Mutating a minibinder against a putative immunity protein from Rothia dentocariosa

The target was a putative immunity protein from Rothia dentocariosa, or possibly one domain of it. Its binding site was mostly helical, rich in arginine and histidine, and bordered by the N-terminal loop.

Target sequence: METLQSAPDPKDLTLSIDERRELIVWAADCMYRILPIFEKQYPADPRLRQGLAAVAEFNRGALSVGTMRQHALLCHATARDCETPSAQAVARACGHAIAIAHMGAHARNIERYTRKVL

Starting binder, 70 residues: NSDEFFAAVDLDKLAREVAAEVARTGASSDVAGYQVVVAYLRKNGIDVDEDDASELVMKVLTVYDERQRQ

Here is the predicted structure of the unmutated complex.
Amino acid sequence: METLQSAPDPKDLTLSIDERRELIVWAADCMYRILPIFEKQYPADPRLRQGLAAVAEFNRGALSVGTMRQHALLCHATARDCETPSAQAVARACGHAIAIAHMGAHARNIERYTRKVL
Amino acid sequence: NSDEFFAAVDLDKLAREVAAEVARTGASSDVAGYQVVVAYLRKNGIDVDEDDASELVMKVLTVYDERQRQ
Repeated sequence: METLQSAPDPKDLTLSIDERRELIVWAADCMYRILPIFEKQYPADPRLRQGLAAVAEFNRGALSVGTMRQHALLCHATARDCETPSAQAVARACGHAIAIAHMGAHARNIERYTRKVL
Repeated sequence: NSDEFFAAVDLDKLAREVAAEVARTGASSDVAGYQVVVAYLRKNGIDVDEDDASELVMKVLTVYDERQRQ
């Protein structure tokens, strides 16, 4: 079957914090547009919105990369709880968007998920 | 299944390997973490999707960060 995800291009792995901050803002904007797909199905689940809100705090330097990784992990855990493919795709996309904080290569993954939903 | 996959992984061992890789190469922990996880998956013949691989990297780095604070 398919091999594991190829190692990201080294240039993607070494993007500066400022470059990652620009990229994660773009990704978060994309996620806010599709977030209603998830929230209409799970209106009491704050986990995706909480992670996306953390992007602003990360961008102004208030949150560590490690904290952002925890938000990304929580989005992936949320996806496993989803009962529909559409809500699951939104949660997975949010996880990758937030993970840009530690590795810019995640931006390539999020385009794939957002196109499937939008 | 993802729950069984993550339960079987020795995160502490992989975090120690990340530390060793950082010390050996001078790479950032993010780069070393990815390299260590990819090598682990290939060595053990594990075929997982992109989401699980990404999660494993982040879980390993979480443990690595905790160890560095001690």

The binder began with its third helix facing target Pro8, Leu13, Arg69, His102 and Met103, and its fourth running past target Arg69, Leu73, His76, Arg80, Arg92 and Arg112. All structures and binding effects here were computed, and none was measured. Each design introduced mutations into the running best binder and was compared with it.

1. Leucine in place of Ala53 appeared to leave predicted affinity higher. Neither side chain, on the binder's fourth helix, made steady contact with the target, and binder Glu50 lost a hydrogen bond to target Asn109, so the contacts did not explain the gain. This design became the running best.

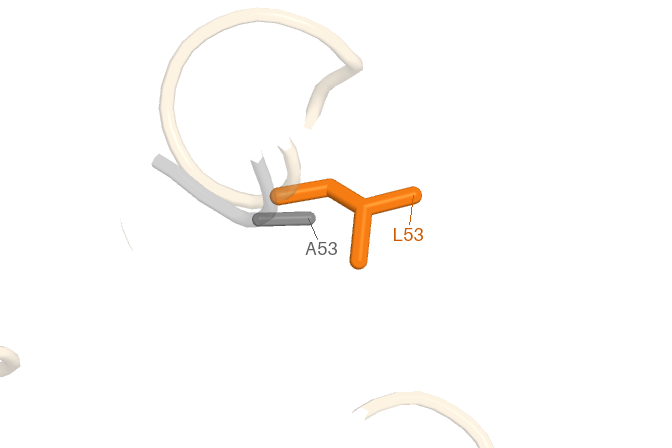
Leucine in place of Ala53, with the old side chain gray and the new one orange; target residues, blue in these close-ups, are too distant to appear. Dashes in these pictures mark polar contacts in a single prediction; the description keeps to bonds found in a majority of the models.

2. With phenylalanine in place of Met58, modelled binding dropped sharply. The methionine, on the fourth helix, had nestled against target Arg69, Ala72 and Leu73. The ring kept these partners and reached target Ala99 and His102, but binder Lys59 lost touch with target Leu73. A rigid ring probably fitted less comfortably than a flexible chain, despite its extra contacts. Met58 stayed.

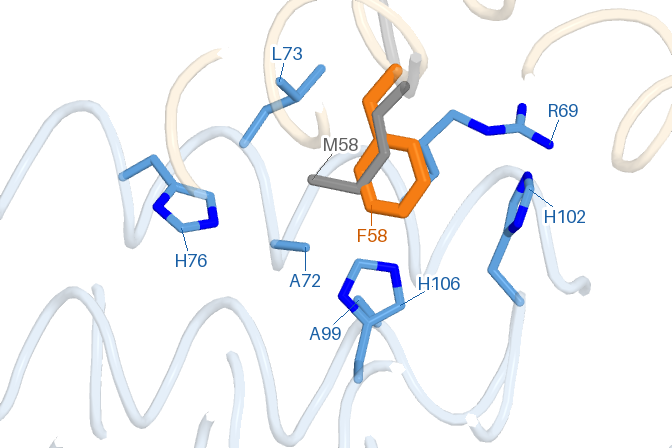
Phenylalanine in place of Met58, with target Arg69, Ala72, Leu73, Ala99 and His102.

3. For glutamate in place of Asp30 and threonine in place of Val31, predicted binding was much higher. On the third helix, glutamate kept the salt bridge to target Arg69 and the packing against target His102, though not the hydrogen bond to that histidine. Threonine rested on target Pro10, whereas valine had only grazed target Thr14 and Met103. The longer acid or the new packing may have helped, but their shares could not be separated. Both entered the running best.

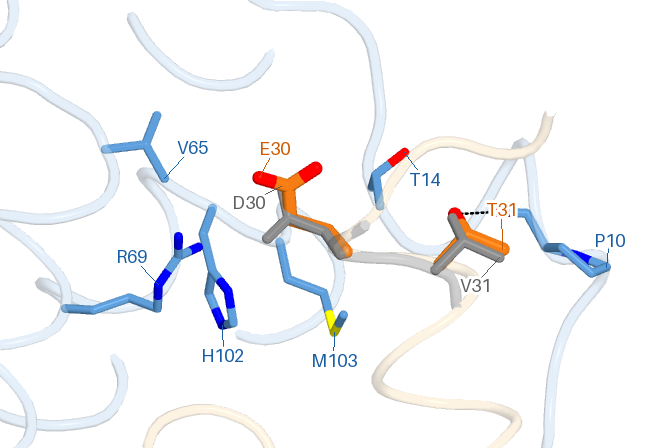
Glutamate in place of Asp30 and threonine in place of Val31, with target Pro10, Arg69 and His102.

4. The next design had leucine in place of Tyr34 and lysine in place of Glu55. Predicted binding was greatly diminished, and no reliable complex emerged. The tyrosine had lain against target Leu13 and Met103, while the glutamate had formed salt bridges with target Arg80 and Arg92. Lysine would be expected to repel those arginines, although losing the ring may also have mattered. Neither mutation was kept.

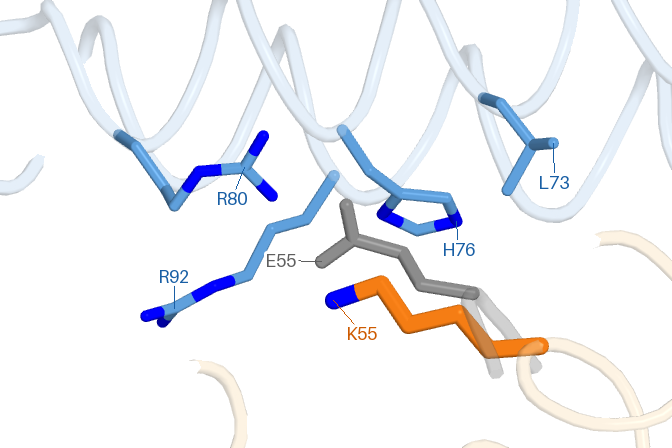
Lysine in place of Glu55, with target Leu73, His76, Arg80 and Arg92.

5. With histidine in place of Asp51 and isoleucine in place of Val57, the modelled grip tightened. Histidine, on the fourth helix, still packed against target Arg92 and hydrogen-bonded to target His96, but gave up the salt bridge to Arg92 and a hydrogen bond to target Tyr113. Binder Glu50 now engaged that tyrosine, and binder Asp3 paired with target Arg80. Isoleucine only skimmed target His102 and Met103. The rearranged polar contacts may explain the gain, though neither mutation was tested alone. This became the running best.

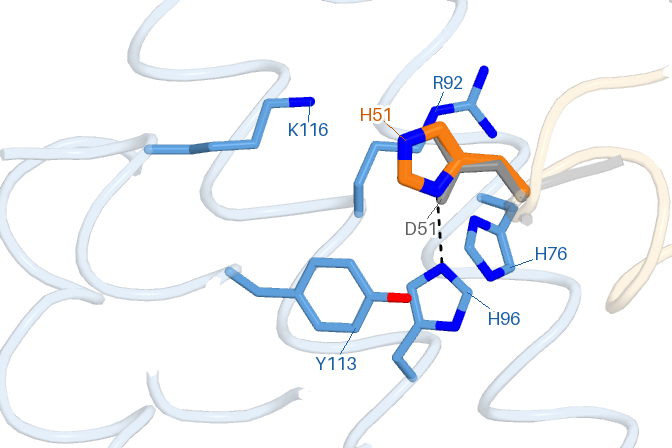
Histidine in place of Asp51, with target Arg92, His96 and Tyr113.

6. Methionine in place of Thr31 and threonine in place of Met58 seemed to leave predicted affinity far lower. Met31 kept target Pro10 and added target Leu13, while Thr58 lost target Ala72 and picked up target His102. Taken with design 2, this suggested that position 58 suited a long, unbranched side chain, although Met31 could have shared the blame. The running best stood.

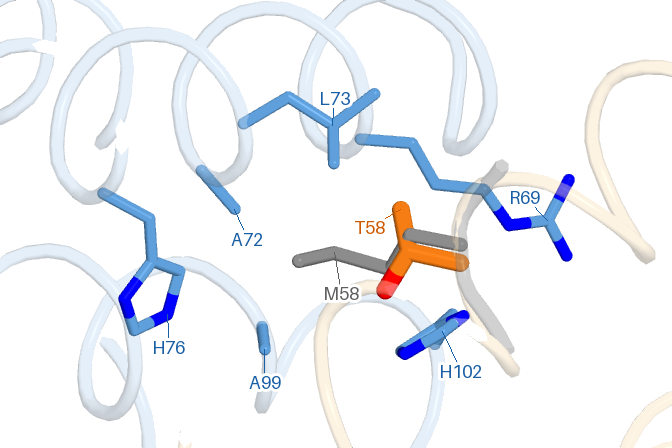
Threonine in place of Met58, with target Arg69, Ala72, Leu73 and His102.

7. With tyrosine in place of Phe6 and phenylalanine in place of Leu53, binding fell steeply in the model, which found no dependable arrangement of the two proteins. The original residues had only brushed target Arg80 and Gln5, respectively. Such faint contacts did not explain the loss; the larger side chains may have disturbed the binder's own packing. Both were discarded.

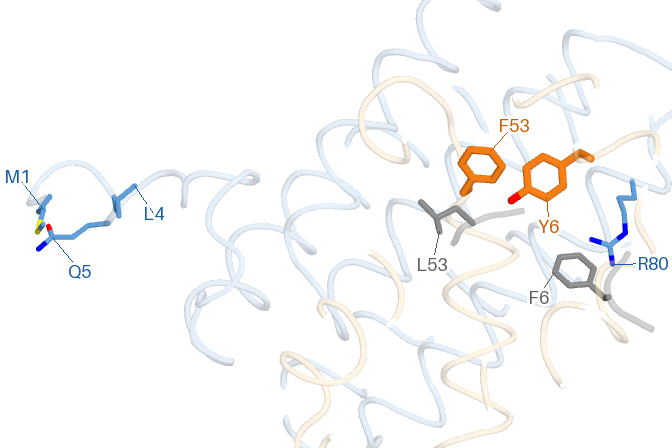
Tyrosine in place of Phe6 and phenylalanine in place of Leu53, with target Met1, Leu4, Gln5 and Arg80.

8. For lysine in place of Arg42, predicted binding was about steady. This third-helix position kept its positive charge and had no lasting target contact with either residue, which was consistent with the outcome. Arg42 was retained.

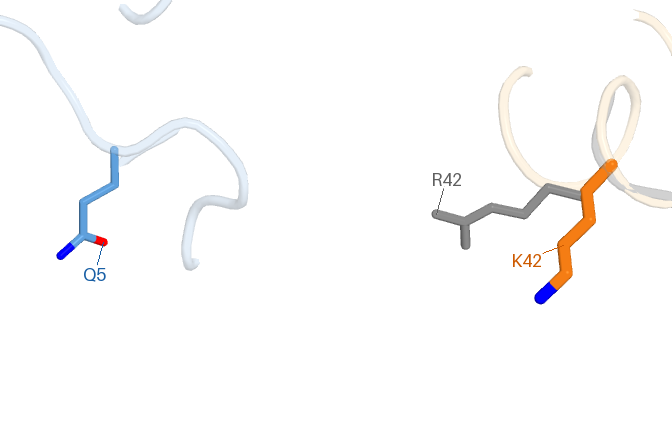
Lysine in place of Arg42, with target Gln5.

9. Valine in place of Tyr34 was combined with leucine in place of His51. Computed binding was severely weakened, with no trustworthy pose. The tyrosine had packed against target Gln5 and Leu13 and hydrogen-bonded to the Gln5 backbone, and the histidine had bonded to target His96. Neither aliphatic side chain could supply such hydrogen bonds, so either loss may have counted. Neither mutation was carried forward.

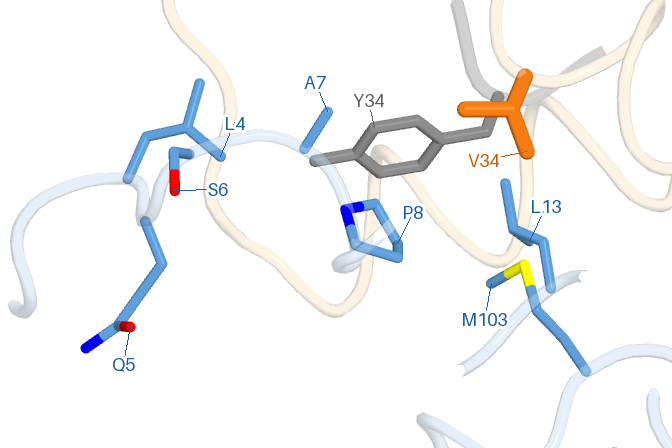
Valine in place of Tyr34, with target Gln5, Pro8, Leu13 and Met103.

10. The predicted grip of a design with tyrosine in place of Glu30 and phenylalanine in place of Tyr34 loosened greatly. Tyr30 lay against target Leu13, His102 and Met103, without a salt bridge to target Arg69. Phe34, lacking a hydroxyl, lost the backbone hydrogen bond and settled on target Ser6, Ala7 and Pro8. Binder Thr31 also left target Pro10. The new packing apparently could not replace these contacts, and the pair was dropped.

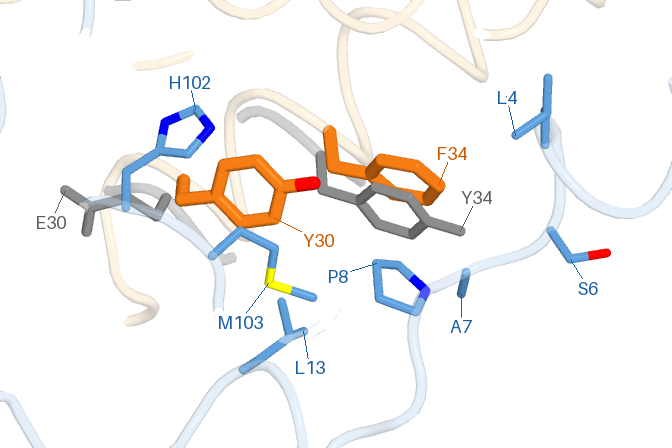
Tyrosine in place of Glu30 and phenylalanine in place of Tyr34, with target Ser6, Ala7, Pro8, Leu13, His102 and Met103.

11. Leucine in place of Glu30 appeared to leave modelled affinity much lower. Like the preceding tyrosine, it touched target Leu13, His102 and Met103, while the salt bridge to target Arg69 and binder Thr31's contact with target Pro10 disappeared. As a lone mutation, it gave the clearest evidence that an acid suited this position better than a hydrophobic group. Glu30 stayed.

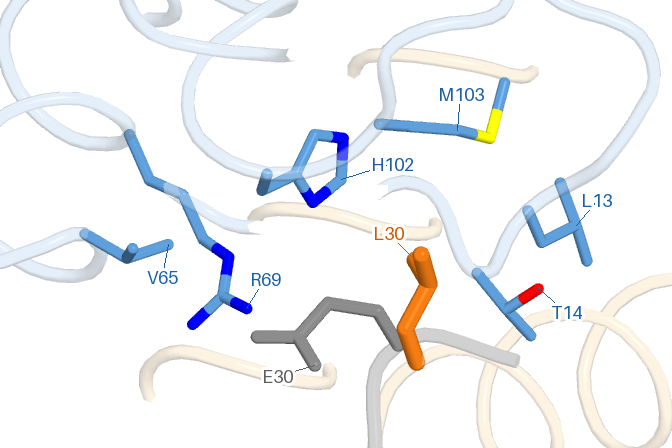
Leucine in place of Glu30, with target Leu13, Arg69, His102 and Met103.

12. With alanine in place of Ser29 and glutamate in place of Arg42, binding held roughly steady in the model. Neither third-helix position made stable target contact before or after, which probably explained why even a charge reversal was tolerated. Binder Glu55 lost its salt bridge to target Arg92 without evident cost. The running best was unchanged.

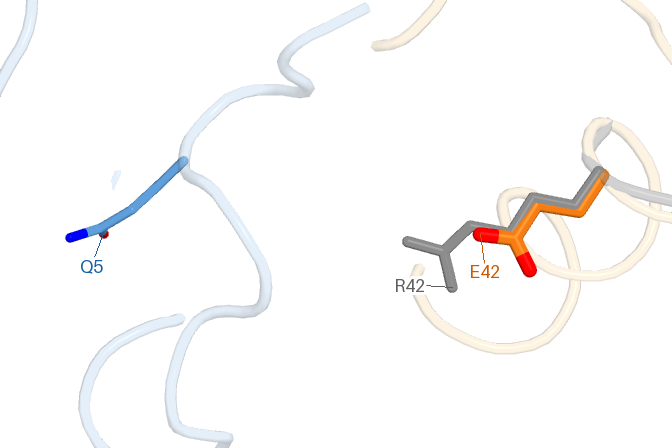
Glutamate in place of Arg42, with target Gln5.

13. For arginine in place of Ser28 and aspartate in place of Glu55, predicted binding was far lower. The loop serine had hardly reached target Thr14; arginine hydrogen-bonded to the backbone at target Leu13 and His102 but approached the like-charged target Arg20. The shorter Asp55 kept target Arg80 and lost target Arg92. Since design 12 had tolerated losing that bridge, repulsion or the lost contacts of binder Asp3 and Thr31 may have mattered more. Both mutations were set aside.

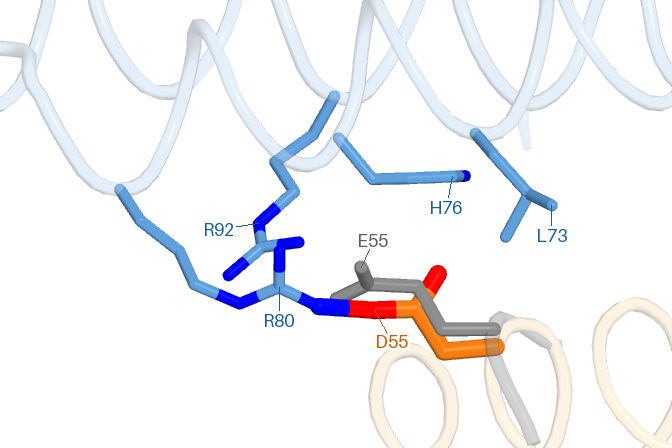
Aspartate in place of Glu55, with target Leu73, His76, Arg80 and Arg92.

14. Next came alanine in place of Gln35. Predicted binding was essentially unaffected. The glutamine, on the third helix, had only grazed target Pro10, so trimming it presumably removed little. Binder Tyr34 gained contact with target Met103, and binder Glu55 again lost its bridge to target Arg92. Gln35 was retained.

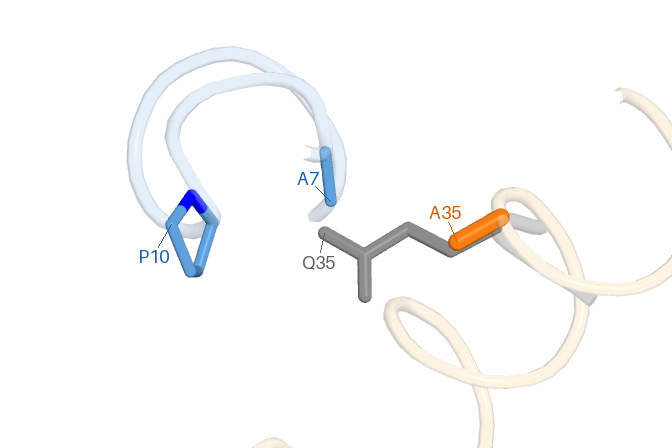
Alanine in place of Gln35, with target Ala7 and Pro10.

15. With lysine in place of Glu30 and leucine in place of Ile57, the computed grip loosened markedly. Lysine still touched target His102 but forfeited the salt bridge to target Arg69 and brought positive charge near target Arg20. Leu57 packed against target His102 and Met103, while binder Thr62 lost its hydrogen bond to target Gln70. Given design 11, removing the acid was the likelier cause. Neither mutation was kept.

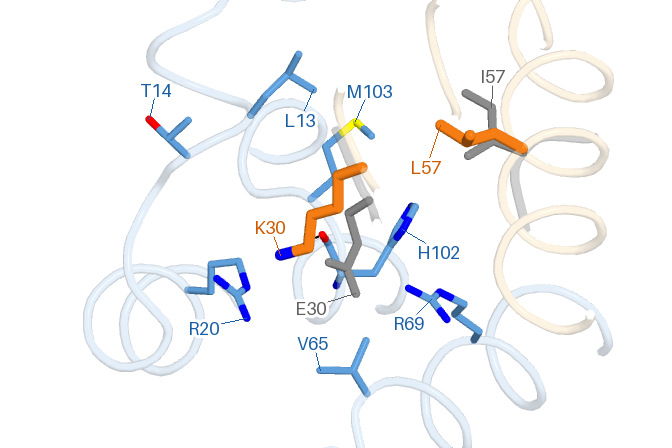
Lysine in place of Glu30 and leucine in place of Ile57, with target Arg20, Arg69, His102 and Met103.

16. Tryptophan in place of Glu50 seemed to leave predicted affinity far lower. The glutamate, on the fourth helix, had formed a salt bridge with target Arg112 and a hydrogen bond with target Tyr113. Tryptophan instead bonded to target His96 and packed against it and target His106, apparently a poor exchange for the charged interaction. Glu50 stayed.

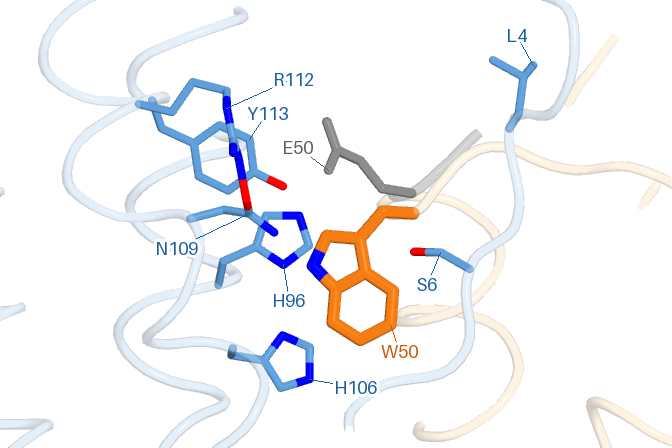
Tryptophan in place of Glu50, with target His96, His106, Arg112 and Tyr113.

17. With glutamine in place of Phe6 and tryptophan in place of Leu61, modelled binding dropped heavily. Gln6 had no steady target partner. Trp61 kept leucine's contact with target Arg69 and added a hydrogen bond to target His102, but the binder shifted, and its Thr31 and Glu55 left target Pro10 and Leu73. Either crowding by tryptophan or poorer internal packing without phenylalanine could have been responsible. The running best stood.

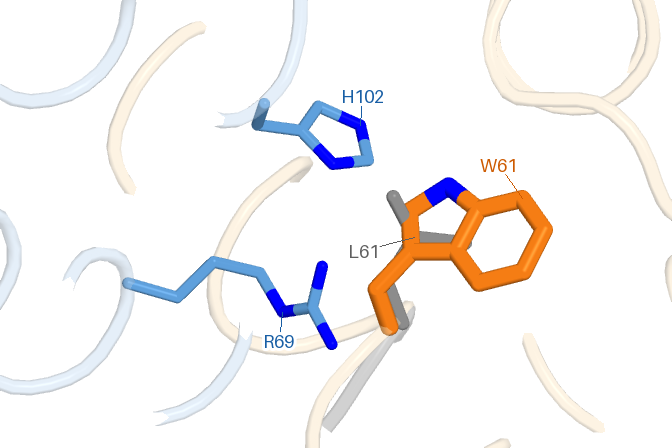
Tryptophan in place of Leu61, with target Arg69 and His102.

18. For methionine in place of Ser2 and proline in place of Glu50, predicted binding was much lower. Position 2, on the first helix, lost only a faint contact with target Arg80. Proline merely skimmed target Arg112, Tyr113 and their surroundings, without glutamate's salt bridge or hydrogen bond. This echoed design 16, though the pairing prevented firm attribution. Both were discarded.

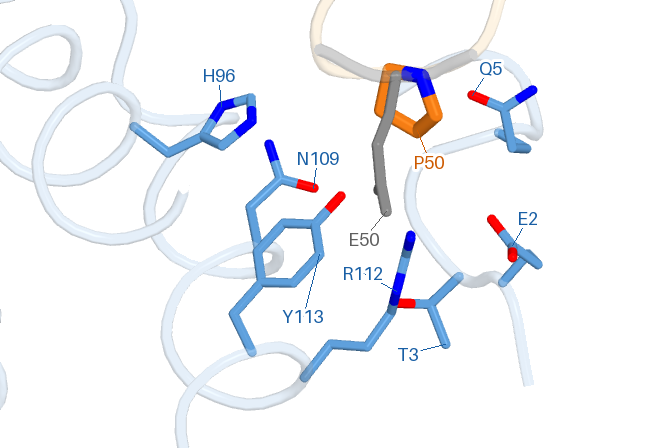
Proline in place of Glu50, with target His96, Asn109, Arg112 and Tyr113.

19. Tyrosine in place of Glu30 was paired with glutamine in place of Leu61. Predicted binding was diminished. This time Tyr30 hydrogen-bonded to target Arg69 and packed against target Thr14, Val65 and His102, while Gln61 touched target Arg69 and His102. Keeping a polar link to the arginine may explain why the loss was smaller than in design 10, although the accompanying mutation also differed. Neither was adopted.

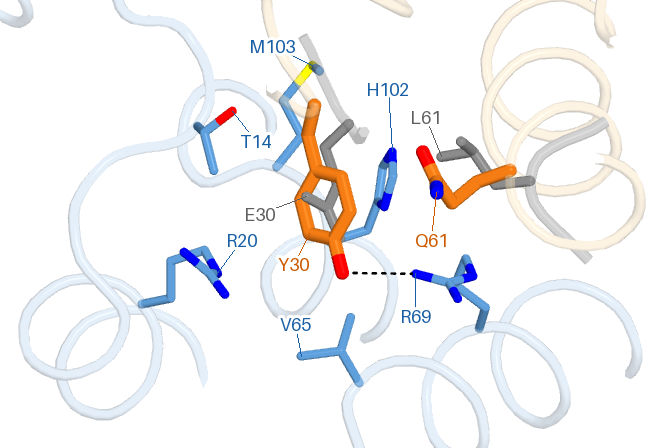
Tyrosine in place of Glu30 and glutamine in place of Leu61, with target Thr14, Val65, Arg69 and His102.

The best overall was design 5, which carried Glu30, Thr31, His51, Leu53 and Ile57. It was predicted to bind far better than the starting binder, with a confidently modelled interface.

Final sequence: NSDEFFAAVDLDKLAREVAAEVARTGASSETAGYQVVVAYLRKNGIDVDEHDLSELIMKVLTVYDERQRQ

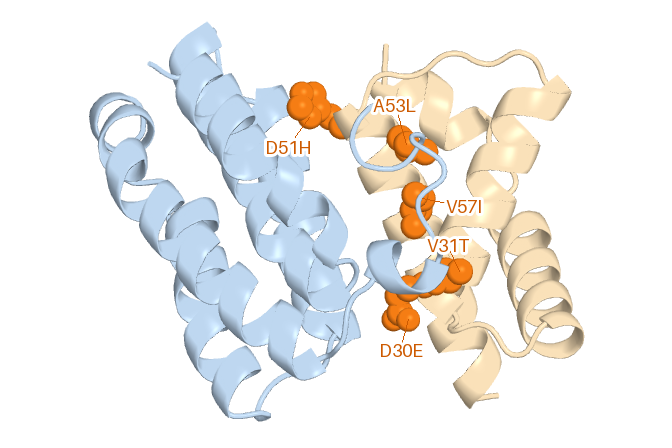
The final complex, with the target pale blue, the binder pale orange and side chains that differ from the start as orange spheres.

The predictions favored a binder that met this target's arginines with acids: Glu30 opposite target Arg69, Glu50 opposite target Arg112 and, on less direct evidence, Glu55 opposite target Arg80. They also favored flexible Met58 against target Ala72 and Leu73. Binder Tyr34 along the target's N-terminal loop, Thr31 on target Pro10, His51 bonded to target His96 and Leu61 against target Arg69 all appeared useful, but were changed only in combinations. Binder Asp3, Lys59, Thr62 and Asp65 completed the interface and were never varied, while positions 29, 35 and 42 tolerated the mutations tried. The models argued against replacing the acids at 30 and 50, bringing positive charge near the target's arginines, and placing a bulky ring at 58 or possibly 61, even when it added contacts.